# Side-chain recognition between a minibinder and an LTXXQ motif protein

The target is an LTXXQ motif family protein from Flavobacteriaceae: MKKIVLTLLLVVAFTTAYGQNKYQERQNKYFVEAAAKEFNLDEQQQKDLTEIRTTMVLAYGESQKAFTAGDITKEEKKAKNREASKAFNNAVIKLTGKNYKELAPFFQRMRDELKGVK

The starting design is a minibinder of 70 residues: PSPKEIRDLIDKTKDLYDHADSDEDDFEVQFLSQVLVAMMIAEVLKNGDDDEVMELAARAIKLNLKIASR

Predicted complex (target, then binder):
């Protein structure tokens, strides 16, 4: 029983990591394709947007790791995440030539639609 | 780790999974699920013949598979 349960836990650890990578790939693809349709992005702009979004996602991972390690407080984690989100917004503004007021409805729609992407 | 700490982490992770509403939440869910598996491995190694520990392991496995399949 103990050995079987330990084996399942190790399998779950690998499965969780693989599943998270695939989930992030689906999330990024959906976001970039939706943005391409909304803002008429060419192939290079879509590649740039993928990198912009990946940068934000990595920053969230780093702040979480630092918080769990005890290197920063919960308030510092929230502040770092807000800065990552702000940097993402500014990069999308620069990429699309749209201001935040024009982008905000799209970002709100993506928050809702991405919940359904599996 | 203790069974109480593991139970609390299962509950916290499940609640966050059910209510995740942002990329930040998604990363917290992923991270907590990894911590949960690590803590569960340690607890099974320590007290693997305890019925409560095995019940918690089943719950942790089920939750992590659900998160992995999202």
């Amino acid at each position: 029983m103990k050995k079987i349960v330990l084996t399942l836990l190790l399998v779950v650890a690998f499965t969780t990591a693989y599943g998270q990578n695939k989930y992030q790939e689906r999330q990024n693809k959906y976001f970039v394709e939706a943005a391409a349709k909304e803002f008429n992005l060419d192939e290079q702009q879509q590649k740039d947007l993928t990198e912009i979004r990946t940068t934000m996602v990595l920053a969230y991972g780093e702040s979480q790791k630092a918080f769990t390690a005890g290197d920063i407080t919960k308030e510092e984690k929230k502040a770092k995440n807000r800065e990552a989100s702000k940097a993402f917004n500014n990069a999308v503004i620069k990429l699309t030539g749209k201001n935040y007021k024009e982008l905000a409805p799209f970002f709100q729609r993506m928050r809702d639609e991405l919940k359904g992407v599996k | 780790p203790s069974p109480k700490e593991i139970r609390d982490l299962i509950d916290k992770t499940k609640d966050l999974y059910d209510h995740a509403d942002s990329d930040e939440d998604d990363f917290e869910v992923q991270f907590l699920s990894q911590v949960l598996v690590a803590m569960m491995i340690a607890e099974v190694l320590k007290n693997g013949d305890d019925d409560e520990v095995m019940e918690l392991a089943a719950r942790a496995i089920k939750l992590n598979l659900k998160i992995a399949s999202r």

The site is almost entirely helical. Near the target's N-terminus, Val5, Leu6, Leu9 and Val12 form a hydrophobic strip that meets helices 2 and 3 of the binder. A more polar stretch of the target follows, with Gln20, Tyr23 and Arg26. Beyond it, the early part of binder helix 2 lies against a surface around target Tyr60, bordered by the basic residues Arg53, Lys77 and Lys115.

Every structure and every effect on binding described here is computed, not measured. Each step applies one or more swaps to the baseline, the best binder so far, and is compared with it.

## 1. Asp26Asn + Asn64Leu

Asp26Asn + Asn64Leu leaves predicted affinity about the same, and the starting design remains the baseline. In binder helix 2, Asn26 lies against target Tyr23 and hydrogen-bonds to it as the aspartate does, so this contact appears not to need a charge. In helix 3, Leu64 keeps the contact with target Val12 and also reaches Thr16, without a net benefit for the pair.

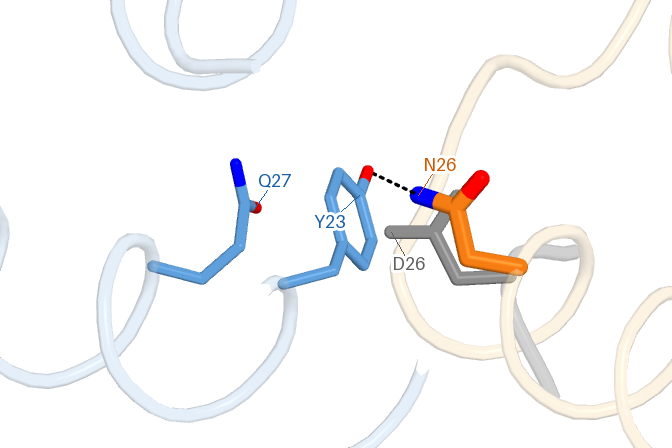
Asp26Asn beside target Tyr23 and Gln27, with the old side chain in gray, the new one in orange and target residues in blue. Only one of the repeated predictions is pictured each time, with dashes for its possible hydrogen bonds; the text goes by what most predictions agree on, which may be fewer bonds.

## 2. Met54Gln + Arg70Ser

With Met54Gln + Arg70Ser, the modelled interaction gets much weaker. In the baseline, Met54 of helix 3 touches target Met1 and Val5. The binder's terminal Arg70 rests against target Tyr23, hydrogen-bonds to Gln20 and makes a backbone hydrogen bond with Arg26. The variant cannot be placed reliably, so lost hydrophobic contact at 54 and lost reach at 70 are only possible explanations.

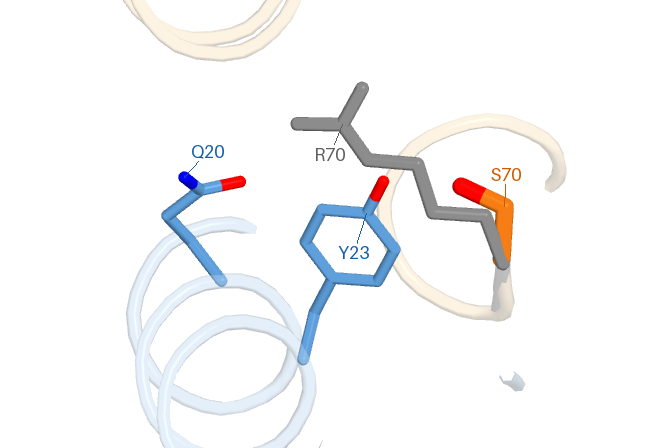
Arg70Ser near target Gln20 and Tyr23, with the variant laid onto the baseline's pose.

## 3. Asp21Trp

Asp21Trp makes no appreciable difference to predicted affinity and is not kept. This binder loop position trades a salt bridge with target Lys115 for packing against the same lysine. Elsewhere, binder Phe27 gains contact with target Gln20 and Gln64, while binder Glu28 loses its salt bridge to target Lys77. The gains and losses may cancel.

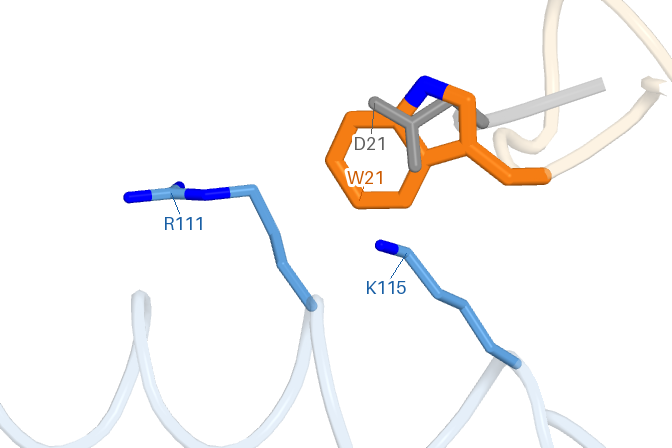
Asp21Trp with target Arg111 and Lys115.

## 4. Glu28Leu + Phe31His

Predicted affinity decreases with Glu28Leu + Phe31His. In the baseline's helix 2, Glu28 pairs with target Lys77, and Phe31 lies across target Gln64, Lys65 and Thr68. Leucine cannot form a salt bridge, and histidine offers a smaller, more polar ring. Either could matter, but the variant's binding geometry is uncertain.

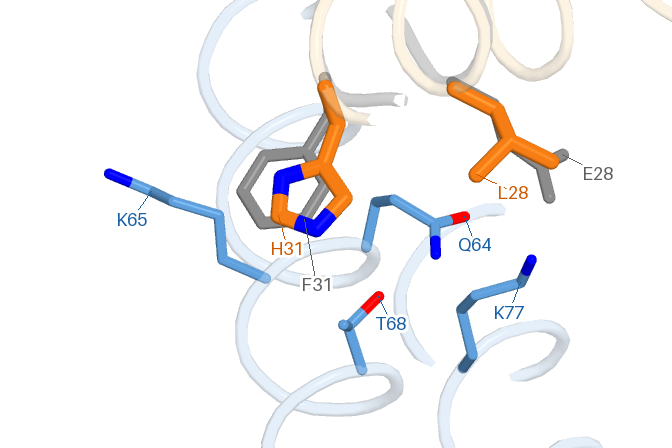
Glu28Leu + Phe31His among target Gln64, Lys65, Thr68 and Lys77.

## 5. Met40Val + Asn64Phe

Met40Val + Asn64Phe weakens the modelled interaction. Both original residues face the hydrophobic strip, Met40 from helix 2 against target Leu9 and Asn64 from helix 3 against target Val12. Valine may be too short or phenylalanine too bulky, though no dependable structure is available to tell.

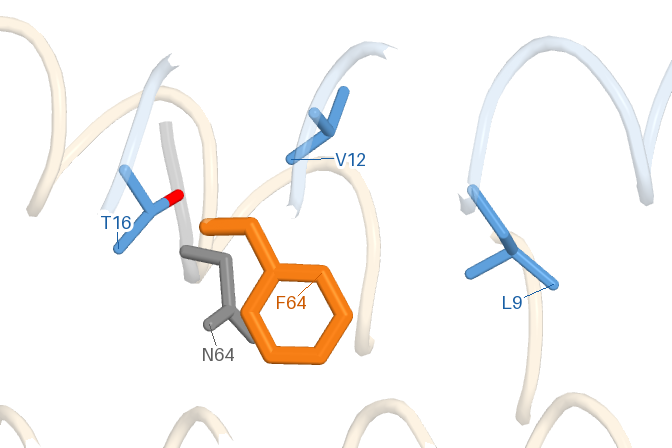
Asn64Phe with target Leu9, Val12 and Thr16.

## 6. Phe27Trp + Val44Asp

After Phe27Trp + Val44Asp, predicted affinity decreases sharply. In the baseline's helix 2, Phe27 contacts target Gln24, Val57, Tyr60 and Gly61, while Val44 meets target Val5 and Leu6. Burying a carboxylate among aliphatic side chains is usually costly, and tryptophan may crowd its neighbours. Both ideas remain inferences, since the variant has no well-defined placement.

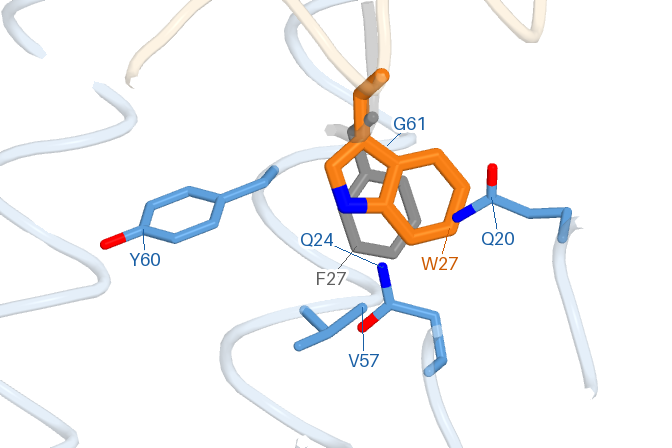
Phe27Trp among target Gln20, Gln24, Val57, Tyr60 and Gly61.

## 7. Leu65Val

The modelled interaction is essentially unchanged by Leu65Val, so the baseline stands. Leu65 in helix 3 sits against target Val12, which the shorter valine only grazes. Binder Phe27 also loses touch with target Val57. Neither contact seems to contribute much in this setting.

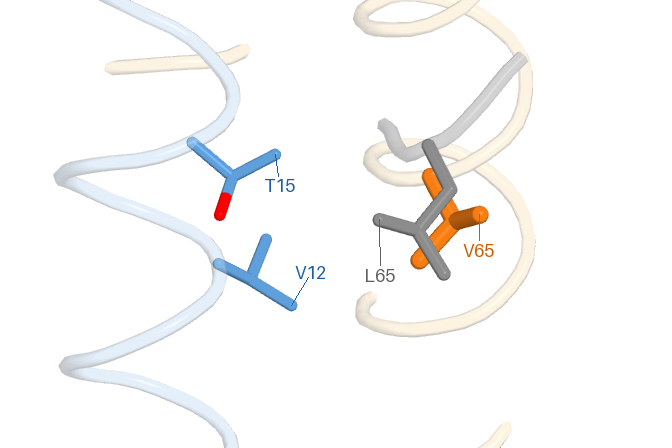
Leu65Val beside target Val12 and Thr15.

## 8. Ala20Ser + Arg70Met

Ala20Ser + Arg70Met decreases predicted affinity. Binder Ala20 lies in a loop with no persistent target contact. Methionine at 70 keeps a long side chain but lacks the guanidinium group suited to hydrogen bonding with target Gln20. That makes it the likelier cause, although the variant's pose is unresolved and serine could affect the loop.

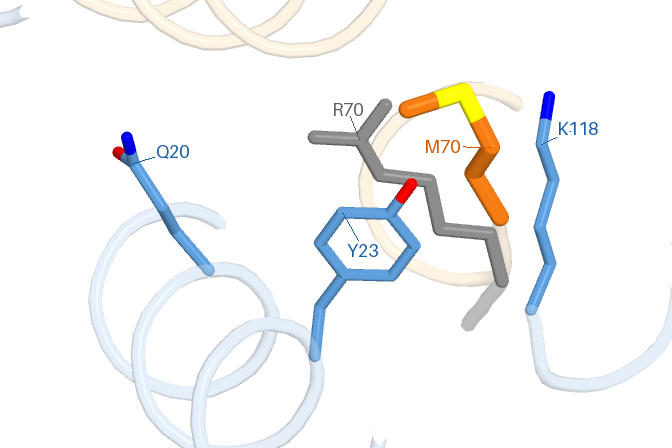
Arg70Met with target Gln20, Tyr23 and Lys118.

## 9. Glu24Pro + Arg70Glu

The modelled interaction gets far weaker with Glu24Pro + Arg70Glu. In the baseline, Glu24 lies against target Tyr60 and Asn81 and hydrogen-bonds to the latter. Proline cannot make that side-chain bond and may distort helix 2, while Glu70 reverses the charge near target Arg26. The new contacts cannot be assigned with confidence.

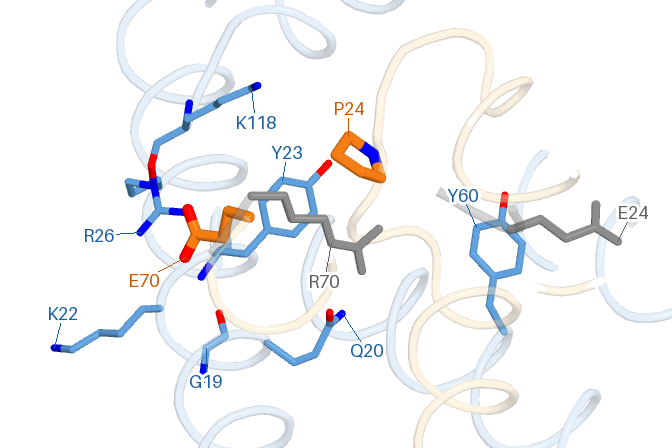
Glu24Pro + Arg70Glu laid onto the baseline's pose, with target residues including Gln20, Tyr23, Arg26 and Tyr60.

## 10. Ile41Ala + Asn64Phe

With Ile41Ala + Asn64Phe, predicted affinity decreases. Ile41 in helix 2 meets target Leu9, and alanine would probably leave a gap there, though the variant gives no trustworthy complex. Binder Phe64 also appears in step 5, but neither step separates its effect from that of trimming a side chain beside target Leu9.

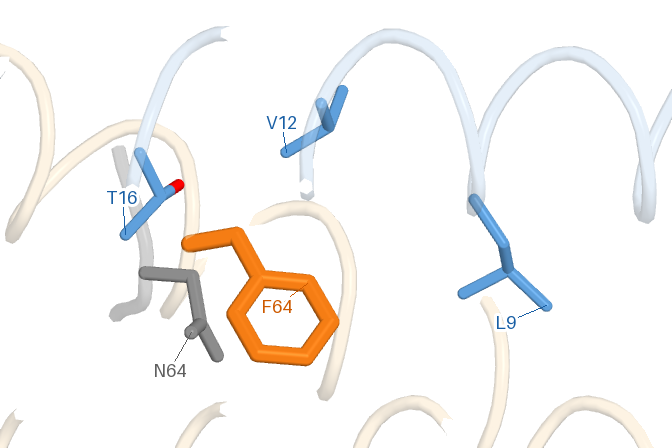
Asn64Phe near target Leu9, Val12 and Thr16.

## 11. Asp26Ile + Arg70Lys

Asp26Ile + Arg70Lys makes the modelled interaction weaker. Isoleucine cannot reproduce the hydrogen bond from Asp26 to target Tyr23. Lysine preserves the positive charge at 70, but not the flat group that lets arginine both stack and donate hydrogen bonds. Charge alone may be insufficient, although the paired swap and an uncertain pose leave this open.

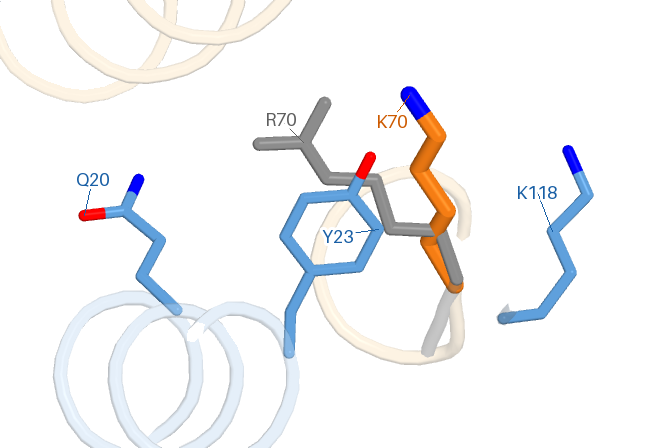
Arg70Lys with target Gln20, Tyr23 and Lys118.

## 12. Phe27Val

Phe27Val increases predicted affinity greatly, and the variant becomes the baseline. Where phenylalanine touches target Gln24, Val57, Tyr60 and Gly61, valine retains only Tyr60. The contacts alone do not explain the gain. One possibility is that the ring is too large for this spot, and a compact side chain lets helix 2 settle with less strain. That would fit the result with tryptophan in step 6.

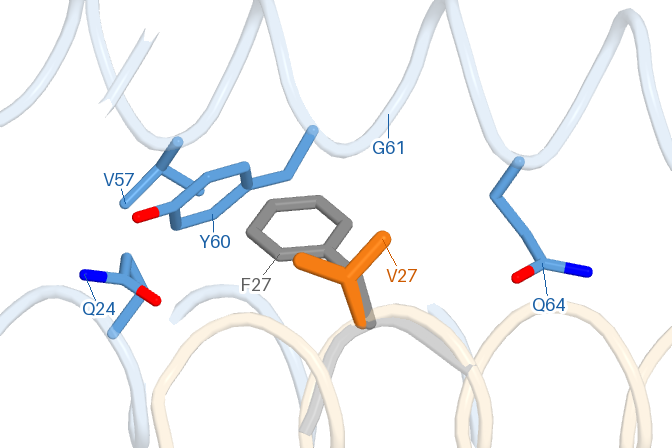
Phe27Val among target Gln24, Val57, Tyr60, Gly61 and Gln64.

## 13. Asp26Leu + Met54Phe

Asp26Leu + Met54Phe decreases predicted affinity greatly relative to the Val27 baseline. Leu26 stays against target Tyr23 but gives up the hydrogen bond, and binder Arg70 loses its bond to target Gln20. Phe54 reaches target Met1 as well as Val5, the only partner of methionine in this baseline. The polar losses may outweigh the added packing, but neither swap is tested alone.

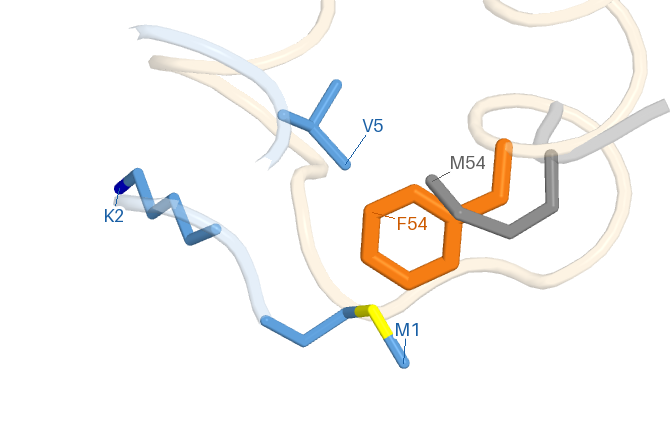
Met54Phe beside target Met1, Lys2 and Val5.

## 14. Asp26Gln + Gln30Gly

With Asp26Gln + Gln30Gly, the modelled interaction gets stronger, and both swaps are carried forward. Gln26 touches target Tyr23 without the aspartate's hydrogen bond, so that bond is evidently dispensable. One turn along helix 2, Gly30 hardly reaches target Gln20, against which the former glutamine rests.

The added contacts lie elsewhere: binder Val37 picks up target Leu9 and Val12, and binder Asn64 hydrogen-bonds to target Thr16. Glycine usually destabilizes a helix, but removing a side chain here may allow a closer fit along the strip.

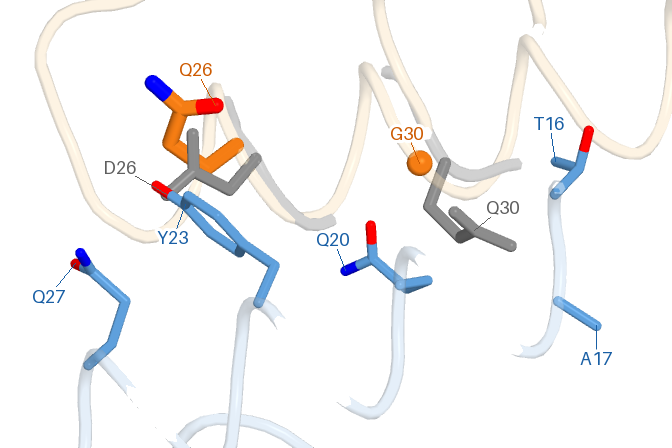
Asp26Gln + Gln30Gly with target Thr16, Ala17, Gln20, Tyr23 and Gln27.

## 15. Val44Leu + Met54Tyr

Predicted affinity increases with Val44Leu + Met54Tyr, which joins the baseline. Leu44 keeps valine's contacts with target Val5, Leu6 and Leu9 and extends to Lys2. Tyr54 keeps methionine's contact with target Val5, adds Met1 and Lys2, and hydrogen-bonds to the Lys2 backbone. Together the larger side chains appear to cover the end of the strip more fully, with tyrosine supplying a hydroxyl that phenylalanine lacks.

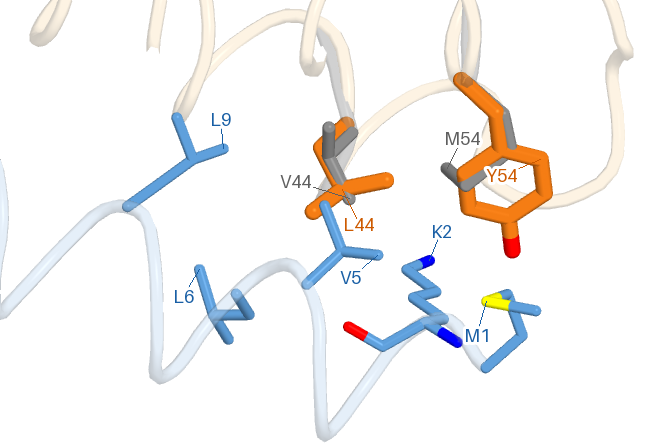
Val44Leu + Met54Tyr with target Met1, Lys2, Val5, Leu6 and Leu9.

## 16. Gly30Gln

Gly30Gln makes the modelled interaction much weaker, so glycine stays. Glutamine regains its contact with target Gln20, but binder Val37 loses target Val12, binder Leu44 loses target Leu9, and the hydrogen bond from binder Asn64 to target Thr16 disappears. This single swap isolates position 30 and supports the idea that a long side chain there props the binder away from the strip.

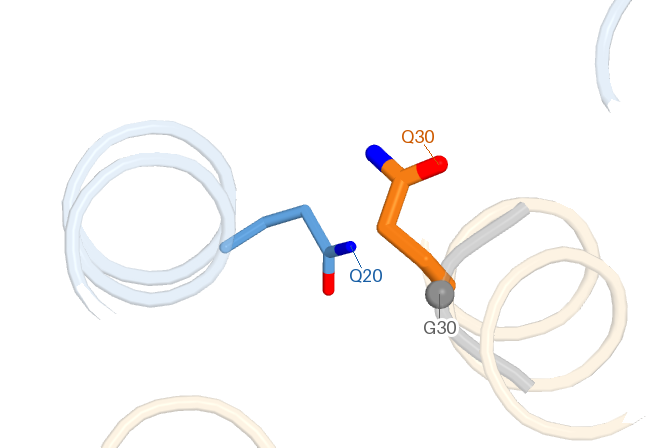
Gly30Gln beside target Gln20.

## 17. Gln26Asn + Tyr54Met

After Gln26Asn + Tyr54Met, predicted affinity decreases, and neither swap is kept. Asn26 stays against target Tyr23, adding a hydrogen bond to it and a backbone hydrogen bond with Gln20. Met54 retains target Met1 and Val5 but loses all contact with Lys2, and binder Leu44 parts from target Leu9. The losses along the strip plausibly outweigh the new polar bonds.

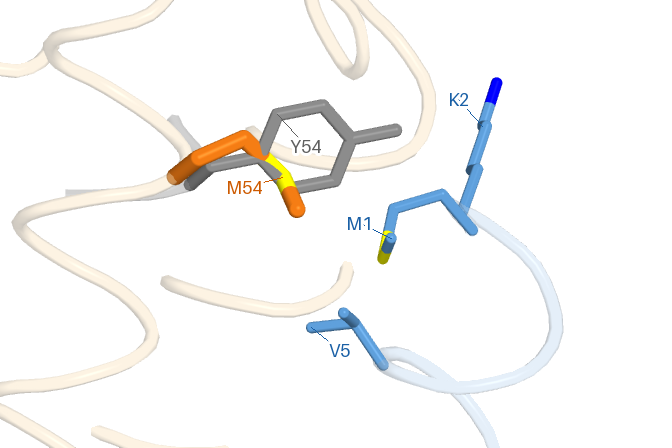
Tyr54Met with target Met1, Lys2 and Val5.

## The resulting design

The best design carries Asp26Gln + Phe27Val + Gln30Gly + Val44Leu + Met54Tyr, from steps 12, 14 and 15. Its predicted affinity is far higher than that of the start, and its interface is modelled with confidence.

Its sequence is: PSPKEIRDLIDKTKDLYDHADSDEDQVEVGFLSQVLVAMMIAELLKNGDDDEVYELAARAIKLNLKIASR

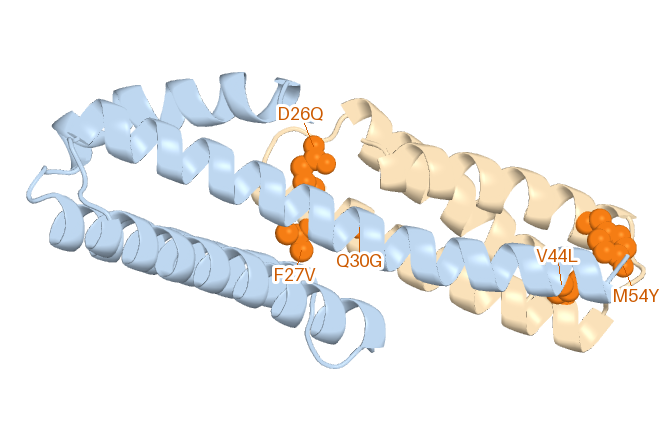
The whole final complex, with the target in pale blue, the binder in pale orange and the side chains that differ from the start as orange spheres.

## What this target wants from a binder

Along the target's N-terminal strip, the predictions favor continuous hydrophobic cover, supplied by binder Val37, Met40, Ile41, Leu44, Leu45, Ile61 and Leu65, although position 65 tolerates valine. Side chains that both pack and hydrogen-bond suit the ends of the strip: binder Tyr54 at target Lys2, favored together with Leu44, and binder Asn64 at target Thr16.

The clearest preference, supported by single swaps, is for small residues in helix 2: valine over phenylalanine at 27, facing target Tyr60, and glycine over glutamine at 30, facing target Gln20. Nearby, binder position 26 accepts a neutral amide against target Tyr23.

The favored design also keeps binder Asp21, Asp23 and Glu28 opposite the target's basic residues, Glu24 at target Asn81, the Phe31 ring across target Gln64, Lys65 and Thr68, and Arg70 at target Gln20 and Tyr23.

Above all, the predictions argue against bulk at binder positions 27 and 30. With less certainty, because the evidence comes from paired swaps, they disfavor replacing Arg70, shortening 40 or 41, and placing aspartate at 44, proline at 24, leucine at 28 with histidine at 31, an aliphatic residue at 26, or phenylalanine at 54 or 64. Across the series, they favor a good fit of the whole helical face over extra contacts at any one position.